Scientist: The target is an ABM domain-containing protein from Mycobacteriaceae: MRRAAVVQYHTSADSAGHNRNLIEEVLIELAARDPGGLDYQVFQFEDGTGFLHLAVFDGTADPFADCAADREFHRELEQRLATPPIISRAMLIGAYFGRNR

The starting design is a nanobody, numbered sequentially rather than by an antibody scheme: EVQLVESGGGLVQPGGSLRLSCAASGFKLGGFSEIGWVRRAPGKGEELVARIYIRNSDTSYADSVKGRFTISADISKNTAYLQMNSLRVEDTAVYYCAKLSLFSFSDDYRADYWGQGTLVTVSS

Backbone model:
């Protein structure tokens, strides 16, 4: 059974663009490295400053351990924040992904 | 670039005290920062002995050190501290200051940056 974590926070308005760019670099590196054991989605809210990270993972290894872009995302995260991150732990109970193929 | 420099280690007798310092540079300690002290002893894995979330001074400790160790920070000096009292031989280890990730998806802690470590030896 797969575990999930949801992380939510807001950045300052001035930091939102940079925060998004750093997240995009993480996703690019993950796609290239393809470490497995992780489904990862990140959302920017319509307010422009809210972010939600959704990770579904197999539980024991840190799939970000060798991800340089993730280290860069975290390097000065505290300087970009307007609210503290809130982490919610969960179990994946189901998923549906509709597509045109 | 982010640096963490530990100091204050040394040789101390059981029952004694030491105060470790962790001077940070390359980032400002404060706001949403989270700092931890991790120790490694020969033949043992690493242990996060204390952490502090600076914004509200939220602290937590490993059971092995609870009541004996106190983590603190002085934002004006960009420095974190570990006060170690009632030291025991089993506290002998290299102590590392770490800038902790504000969140991690694993069940364990994650450190983004580490200091070089300072040796604490507790021996008669």
């Amino acid at each position: 059974m797969r575990r999930a974590a949801v992380v939510q926070y807001h950045t300052s308005a001035d930091s939102a663009g940079h925060n998004r760019n750093l997240i995009e670099e993480v996703l690019i590196e993950l796609a290239a490295r393809d470490p497995g054991g992780l489904d990862y989605q990140v959302f920017q809210f319509e307010d422009g400053t809210g972010f939600l990270h959704l990770a579904v993972f197999d539980g024991t290894a840190d799939p970000f351990a060798d991800c340089a872009a993730d280290r860069e995302f975290h390097r000065e995260l505290e300087q970009r924040l307007a609210t503290p991150p809130i982490i919610s732990r969960a179990m994946l109970i189901g998923a549906y992904f509709g597509r045109n193929r | 670039e982010v640096q963490l420099v530990e100091s204050g280690g040394g040789l101390v007798q059981p029952g004694g005290s030491l105060r470790l310092s962790c001077a940070a540079s390359g980032f400002k300690l404060g706001g949403f920062s989270e700092i931890g002290w991790v120790r490694r002893a020969p033949g043992k894995g690493e242990e996060l002995v204390a952490r502090i979330y600076i914004r509200n001074s939220d602290t937590s400790y490993a059971d092995s050190v609870k009541g004996r160790f106190t983590i603190s920070a002085d934002i004006s000096k960009n420095t974190a501290y570990l006060q170690m009292n009632s030291l025991r031989v089993e506290d002998t280890a290299v102590y590392y200051c770490a800038k902790l990730s504000l969140f991690s998806f694993s069940d364990d802690y994650r450190a983004d940056y580490w200091g070089q470590g300072t040796l604490v030896t507790v021996s008669s």

How does it sit?

Colleague: The structures and binding outcomes here are all predictions, with no measurements behind them. In CDR3, Phe103 nestles among the target's Val7, Phe73, His74, Leu77, Pro85 and Ile87, and Phe105 against its Ala5, Val7, Tyr40, Ala55 and Phe64. The binder's backbone at 104–106 hydrogen-bonds to target Arg89, and its Lys99 forms a salt bridge with target Glu78. In CDR1, Phe32 covers Glu78 and the target's Leu81–Pro84 loop.

Scientist: Is a candidate with p.Lys28Phe and p.Phe32Arg expected to keep, gain or lose binding?

Colleague: Likely to lose it. Binder Lys28 has no lasting contact to give up, whereas arginine replaces the ring covering the target loop with a flexible, charged chain. That may be the cost, but no reliable pose emerges, and the edits cannot be separated.

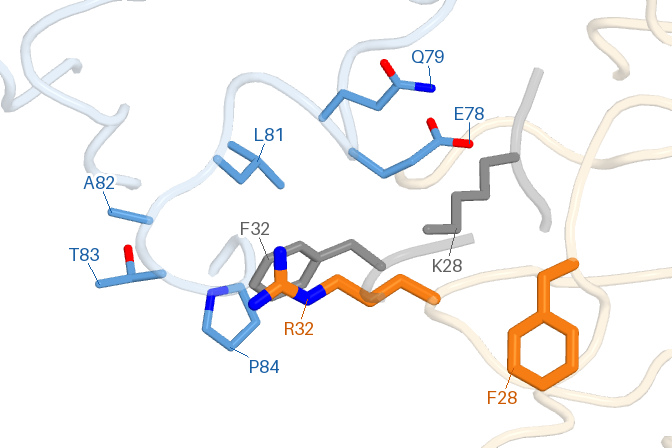
Edits p.Phe32Arg and p.Lys28Phe near target Glu78, Gln79 and Leu81–Pro84, with old side chains gray, new ones orange and target residues blue. Only one of the repeated predictions is pictured each time, with dashes for its possible hydrogen bonds; only those that persist from model to model count as bonds in the text.

Scientist: Are p.Phe32Tyr and p.Phe103Ile predicted to strengthen binding?

Colleague: No, it appears weaker. Binder Tyr32 stays on the target loop and hydrogen-bonds to its Ala82 backbone, but leaves Glu78. Binder Ile103 gains target Tyr9 and a backbone hydrogen bond to His74, but loses Pro85 and Ile87. Isoleucine may underfill this hydrophobic pocket, though either edit could be responsible.

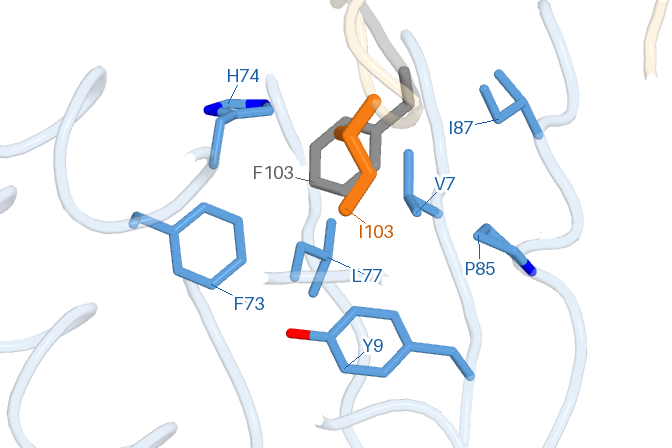
Edit p.Phe103Ile among target Val7, Tyr9, Phe73, His74, Pro85 and Ile87.

Scientist: In which direction do p.Tyr53Phe and p.Leu102Ile push binding?

Colleague: Nowhere much, by prediction, so neither is kept. Binder position 53 loses a glancing touch on target Pro84. Binder Ile102 retains leucine's contacts with target Leu77 and Glu78 and adds Leu81 and Pro85, without evident benefit.

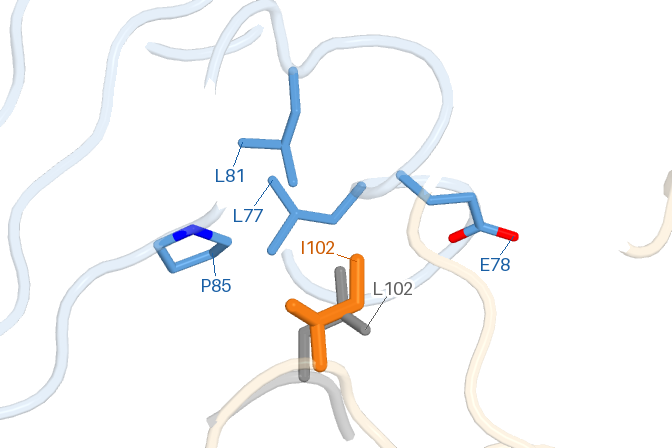
Edit p.Leu102Ile beside target Leu77, Glu78, Leu81 and Pro85.

Scientist: Should I expect p.Phe27Ser, p.Ser33Ile and p.Phe105Asp to keep, gain or lose binding?

Colleague: Expect a large loss. Binder Phe27 and Ser33 only graze target Glu78, while Phe105 occupies a hydrophobic patch where aspartate's charge would be costly to bury. That is the likeliest culprit, but this candidate has no dependable pose to check.

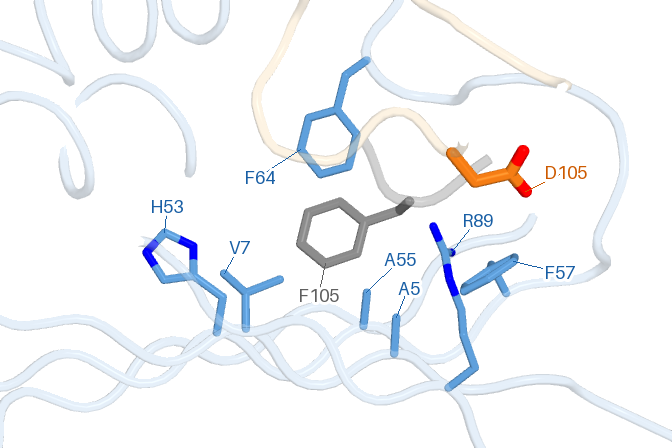
Edit p.Phe105Asp, laid onto the earlier pose, near target Ala5, Val7, Ala55 and Phe64.

Scientist: Does a candidate with p.Phe32Ala and p.Tyr53Ile bind more strongly in the predictions?

Colleague: No, it appears to bind more weakly. Its placement is uncertain, but alanine can hardly cover the target loop as Phe32 does. That probably matters more than binder Tyr53's light touch on target Pro84.

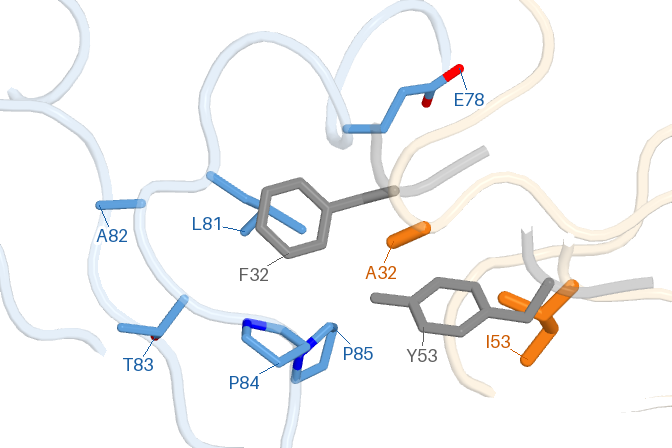
Edits p.Phe32Ala and p.Tyr53Ile near target Glu78 and Leu81–Pro85.

Scientist: Which way does p.Lys28Thr move binding?

Colleague: Predicted binding stays about level, and lysine remains. Neither side chain holds a consistent contact with the target.

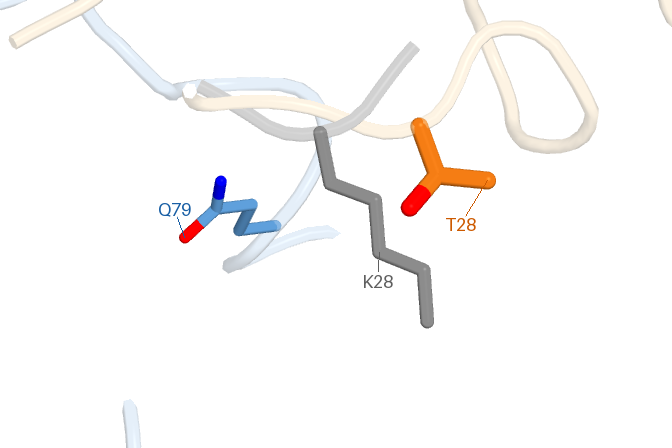
Edit p.Lys28Thr near target Gln79.

Scientist: Is p.Phe32Val alone expected to keep, gain or lose binding?

Colleague: Likely to lose it, and here the position is isolated. No trustworthy pose emerges, but valine is hydrophobic too, which suggests that covering the target's Leu81–Pro84 loop takes the ring's reach and flat face.

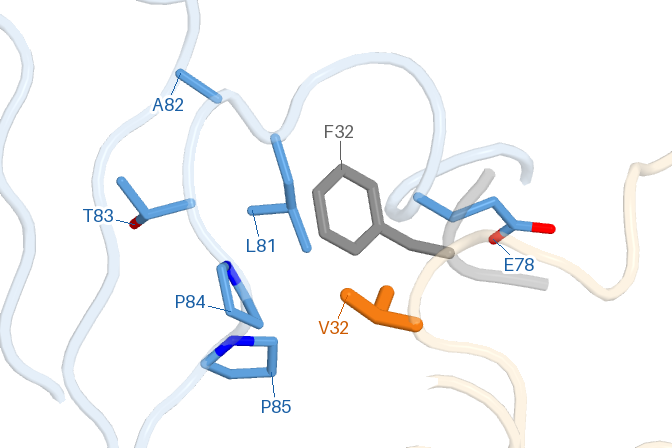
Edit p.Phe32Val beside target Glu78 and Leu81–Pro85.

Scientist: Is p.Phe27His predicted to tighten binding?

Colleague: Yes, it appears stronger, and this becomes the working design. Where phenylalanine only brushes target Glu78, histidine rests against it and forms a hydrogen bond. A polar ring seems better suited to this acidic spot on the helix.

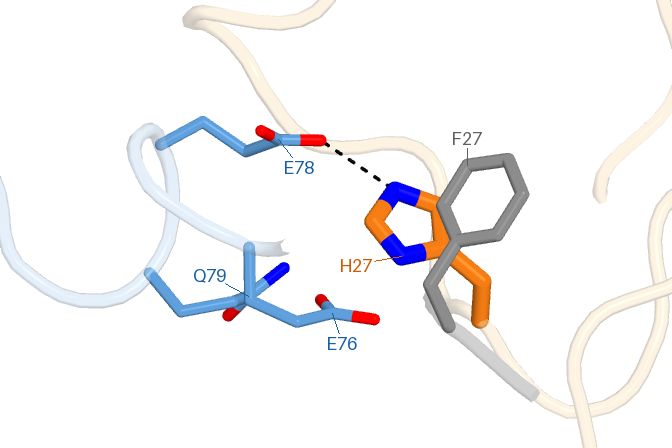
Edit p.Phe27His beside target Glu76, Glu78 and Gln79.

Scientist: From there, in which direction do p.Ser101Tyr and p.Asp112Thr push binding?

Colleague: Upward, by prediction, and both carry forward. Binder Tyr101 lies against target His74, which serine scarcely reaches, and Thr112 keeps aspartate's His74 contact while adding target Arg75. Binder Lys99 gains a hydrogen bond to that arginine's backbone, though binder Arg110 loses its salt bridge to target Asp70. Fuller coverage of the helix plausibly outweighs that loss, but neither edit can be credited alone.

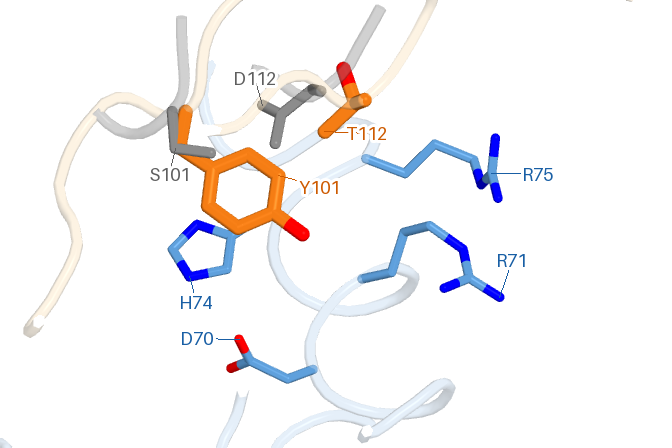
Edits p.Asp112Thr and p.Ser101Tyr near target Asp70, Arg71, His74 and Arg75.

Scientist: Would p.Ser104Trp keep, gain or lose binding?

Colleague: It is likely to lose a great deal. Tryptophan keeps serine's backbone hydrogen bond to target Arg89 but enters the pocket around Val7, Phe73, Leu77 and Ile87. Binder Phe103 leaves Val7 and meets target Asp62 and Phe64, while binder Leu102 loses target Leu77 and Glu78. The new ring apparently competes for an occupied pocket and disarranges CDR3.

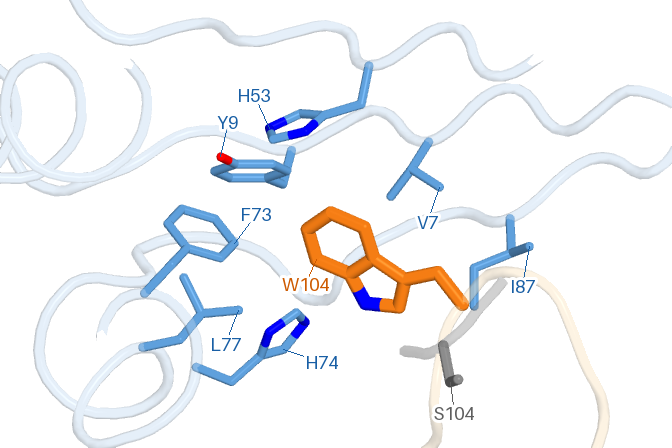
Edit p.Ser104Trp among target Val7, Tyr9, His53, Phe73, Leu77 and Ile87.

Scientist: Is a candidate with p.Gly30Asn, p.Ile54Leu and p.Arg55Tyr predicted to bind more strongly?

Colleague: Yes, it appears to, and all three join the working design. None of the old residues has a stable contact. Now binder Asn30 presses on target Glu78 and hydrogen-bonds to its backbone, and binder Tyr55 lies on target Pro84, a common pairing of rings. Binder Leu54 still has no partner. Binder His27 switches a hydrogen bond from target Gln79 to Glu76, the binder's Lys28 backbone bonds to Gln79, and Phe103 reaches target Tyr9, although Phe105 loses its backbone bond to target Arg89. The broader interface may explain the gain, with each edit's share unknown.

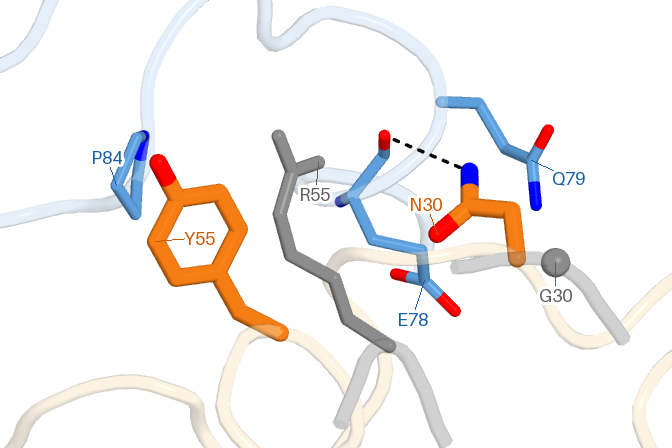
Edits p.Gly30Asn and p.Arg55Tyr near target Glu78, Gln79 and Pro84.

Scientist: Where do p.Tyr53Asn, p.Leu102Met and p.Ser106Leu take binding?

Colleague: Steeply downward, in the prediction. Binder position 102 trades target Leu77, Glu78 and Pro85 for Val7 and His74, position 106 loses target Asp62, and position 53 skims target Ile87 instead of Pro84 and Pro85. The nanobody shifts, breaking CDR1 hydrogen bonds and bringing its Arg51 near the target's equally positive Arg89. A new salt bridge from binder Glu34 to Arg89 seemingly cannot compensate.

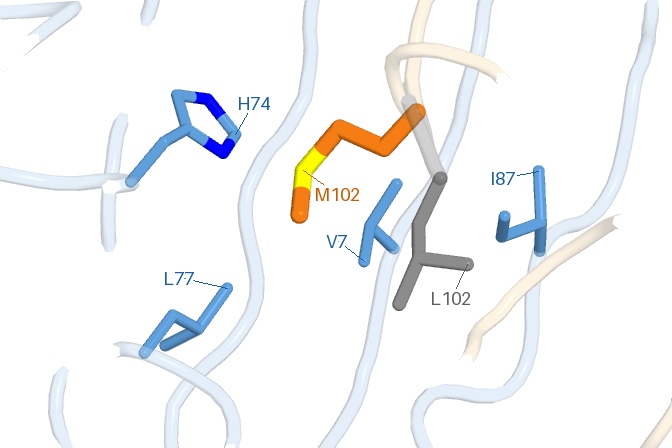
Edit p.Leu102Met, with the old binder laid onto the new pose, near target Val7, His74, Leu77 and Ile87.

Scientist: Are p.Ser33Thr, p.Phe103Thr and p.Phe105Ile expected to keep, gain or lose binding?

Colleague: Likely to lose it heavily. Binder Thr33, like serine, only grazes target Glu78. Thr103 retains just the target's Val7, Leu77 and Pro85, and Ile105 loses its Val7, Tyr40 and Ala55, despite restoring the backbone bond to Arg89. Removing both rings probably leaves the hydrophobic surface poorly filled.

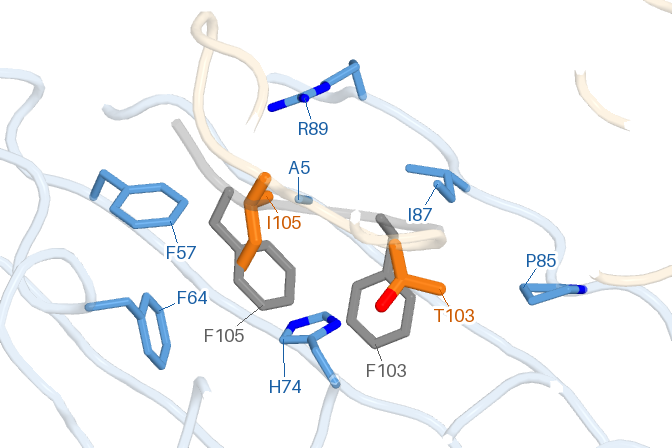
Edits p.Phe103Thr and p.Phe105Ile near target Ala5, Phe57, Phe64, His74, Pro85 and Ile87.

Scientist: Does p.Ser106Thr strengthen predicted binding?

Colleague: No, it appears comparable, so serine stays. Both small hydroxyl side chains sit against target Asp62. Binder Phe103 loses target Tyr9, while binder Arg110 no longer crowds the positive target Arg71, changes that may offset each other.

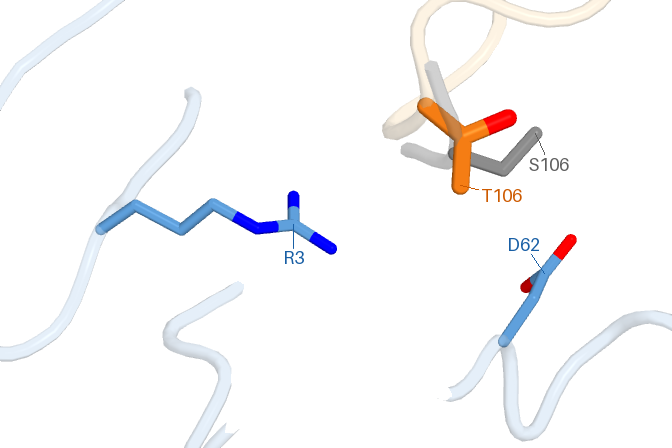
Edit p.Ser106Thr beside target Arg3 and Asp62.

Scientist: In which direction do p.Phe32Val and p.Phe103Arg push binding?

Colleague: Far downward, as computed. No convincing pose emerges. Valine at binder position 32 is already unfavorable in the starting design, and putting a charge into Phe103's hydrophobic pocket presumably adds to the damage.

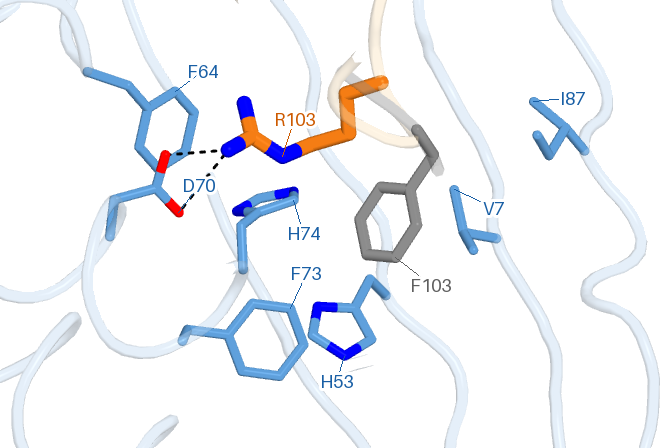
Edit p.Phe103Arg near target Val7, Phe64, Asp70, Phe73, His74 and Ile87.

Scientist: With p.Phe32Tyr and p.Phe103Thr, is binding kept, gained or lost?

Colleague: A large loss is predicted. Binder Tyr32 preserves phenylalanine's contacts and adds a hydrogen bond to the target's Ala82 backbone, while binder Thr103 gives up target Tyr9, Phe73, His74 and Leu77. That points to position 103, though tyrosine at 32 is never tried alone.

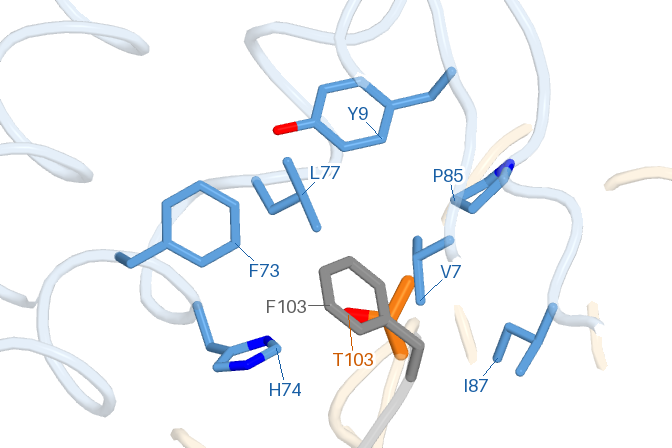
Edit p.Phe103Thr among target Val7, Tyr9, Phe73, His74 and Leu77.

Scientist: Which design comes out best overall?

Colleague: The one carrying p.Phe27His, p.Gly30Asn, p.Ile54Leu, p.Arg55Tyr, p.Ser101Tyr and p.Asp112Thr. It is predicted to bind far better than the start, with a confidently modelled interface. Its sequence is: EVQLVESGGGLVQPGGSLRLSCAASGHKLNGFSEIGWVRRAPGKGEELVARIYLYNSDTSYADSVKGRFTISADISKNTAYLQMNSLRVEDTAVYYCAKLYLFSFSDDYRATYWGQGTLVTVSS

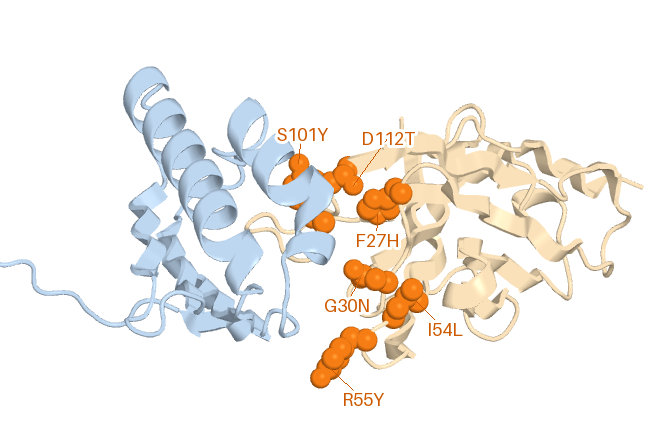
The final complex, with the target pale blue, the binder pale orange and side chains that differ from the start as orange spheres.

Scientist: So what does this target want from a binder?

Colleague: The predictions favor three phenylalanines on the binder: Phe103 between the target's helix and strands, Phe105 on the neighboring hydrophobic patch, and Phe32 over the Leu81–Pro84 loop. Around target Glu78 they favor polar partners, with His27 the clearest case, alongside Asn30 and Lys99. Binder Tyr101 and Thr112 on target His74, and binder Tyr55 on target Pro84, are supported only as parts of combined edits, as is Asn30.

They also favor keeping binder position 104 small, and leucine or isoleucine at 102. They disfavor shrinking the three phenylalanines, replacing them with charged residues, or adding a bulky neighbor that competes for a pocket already filled.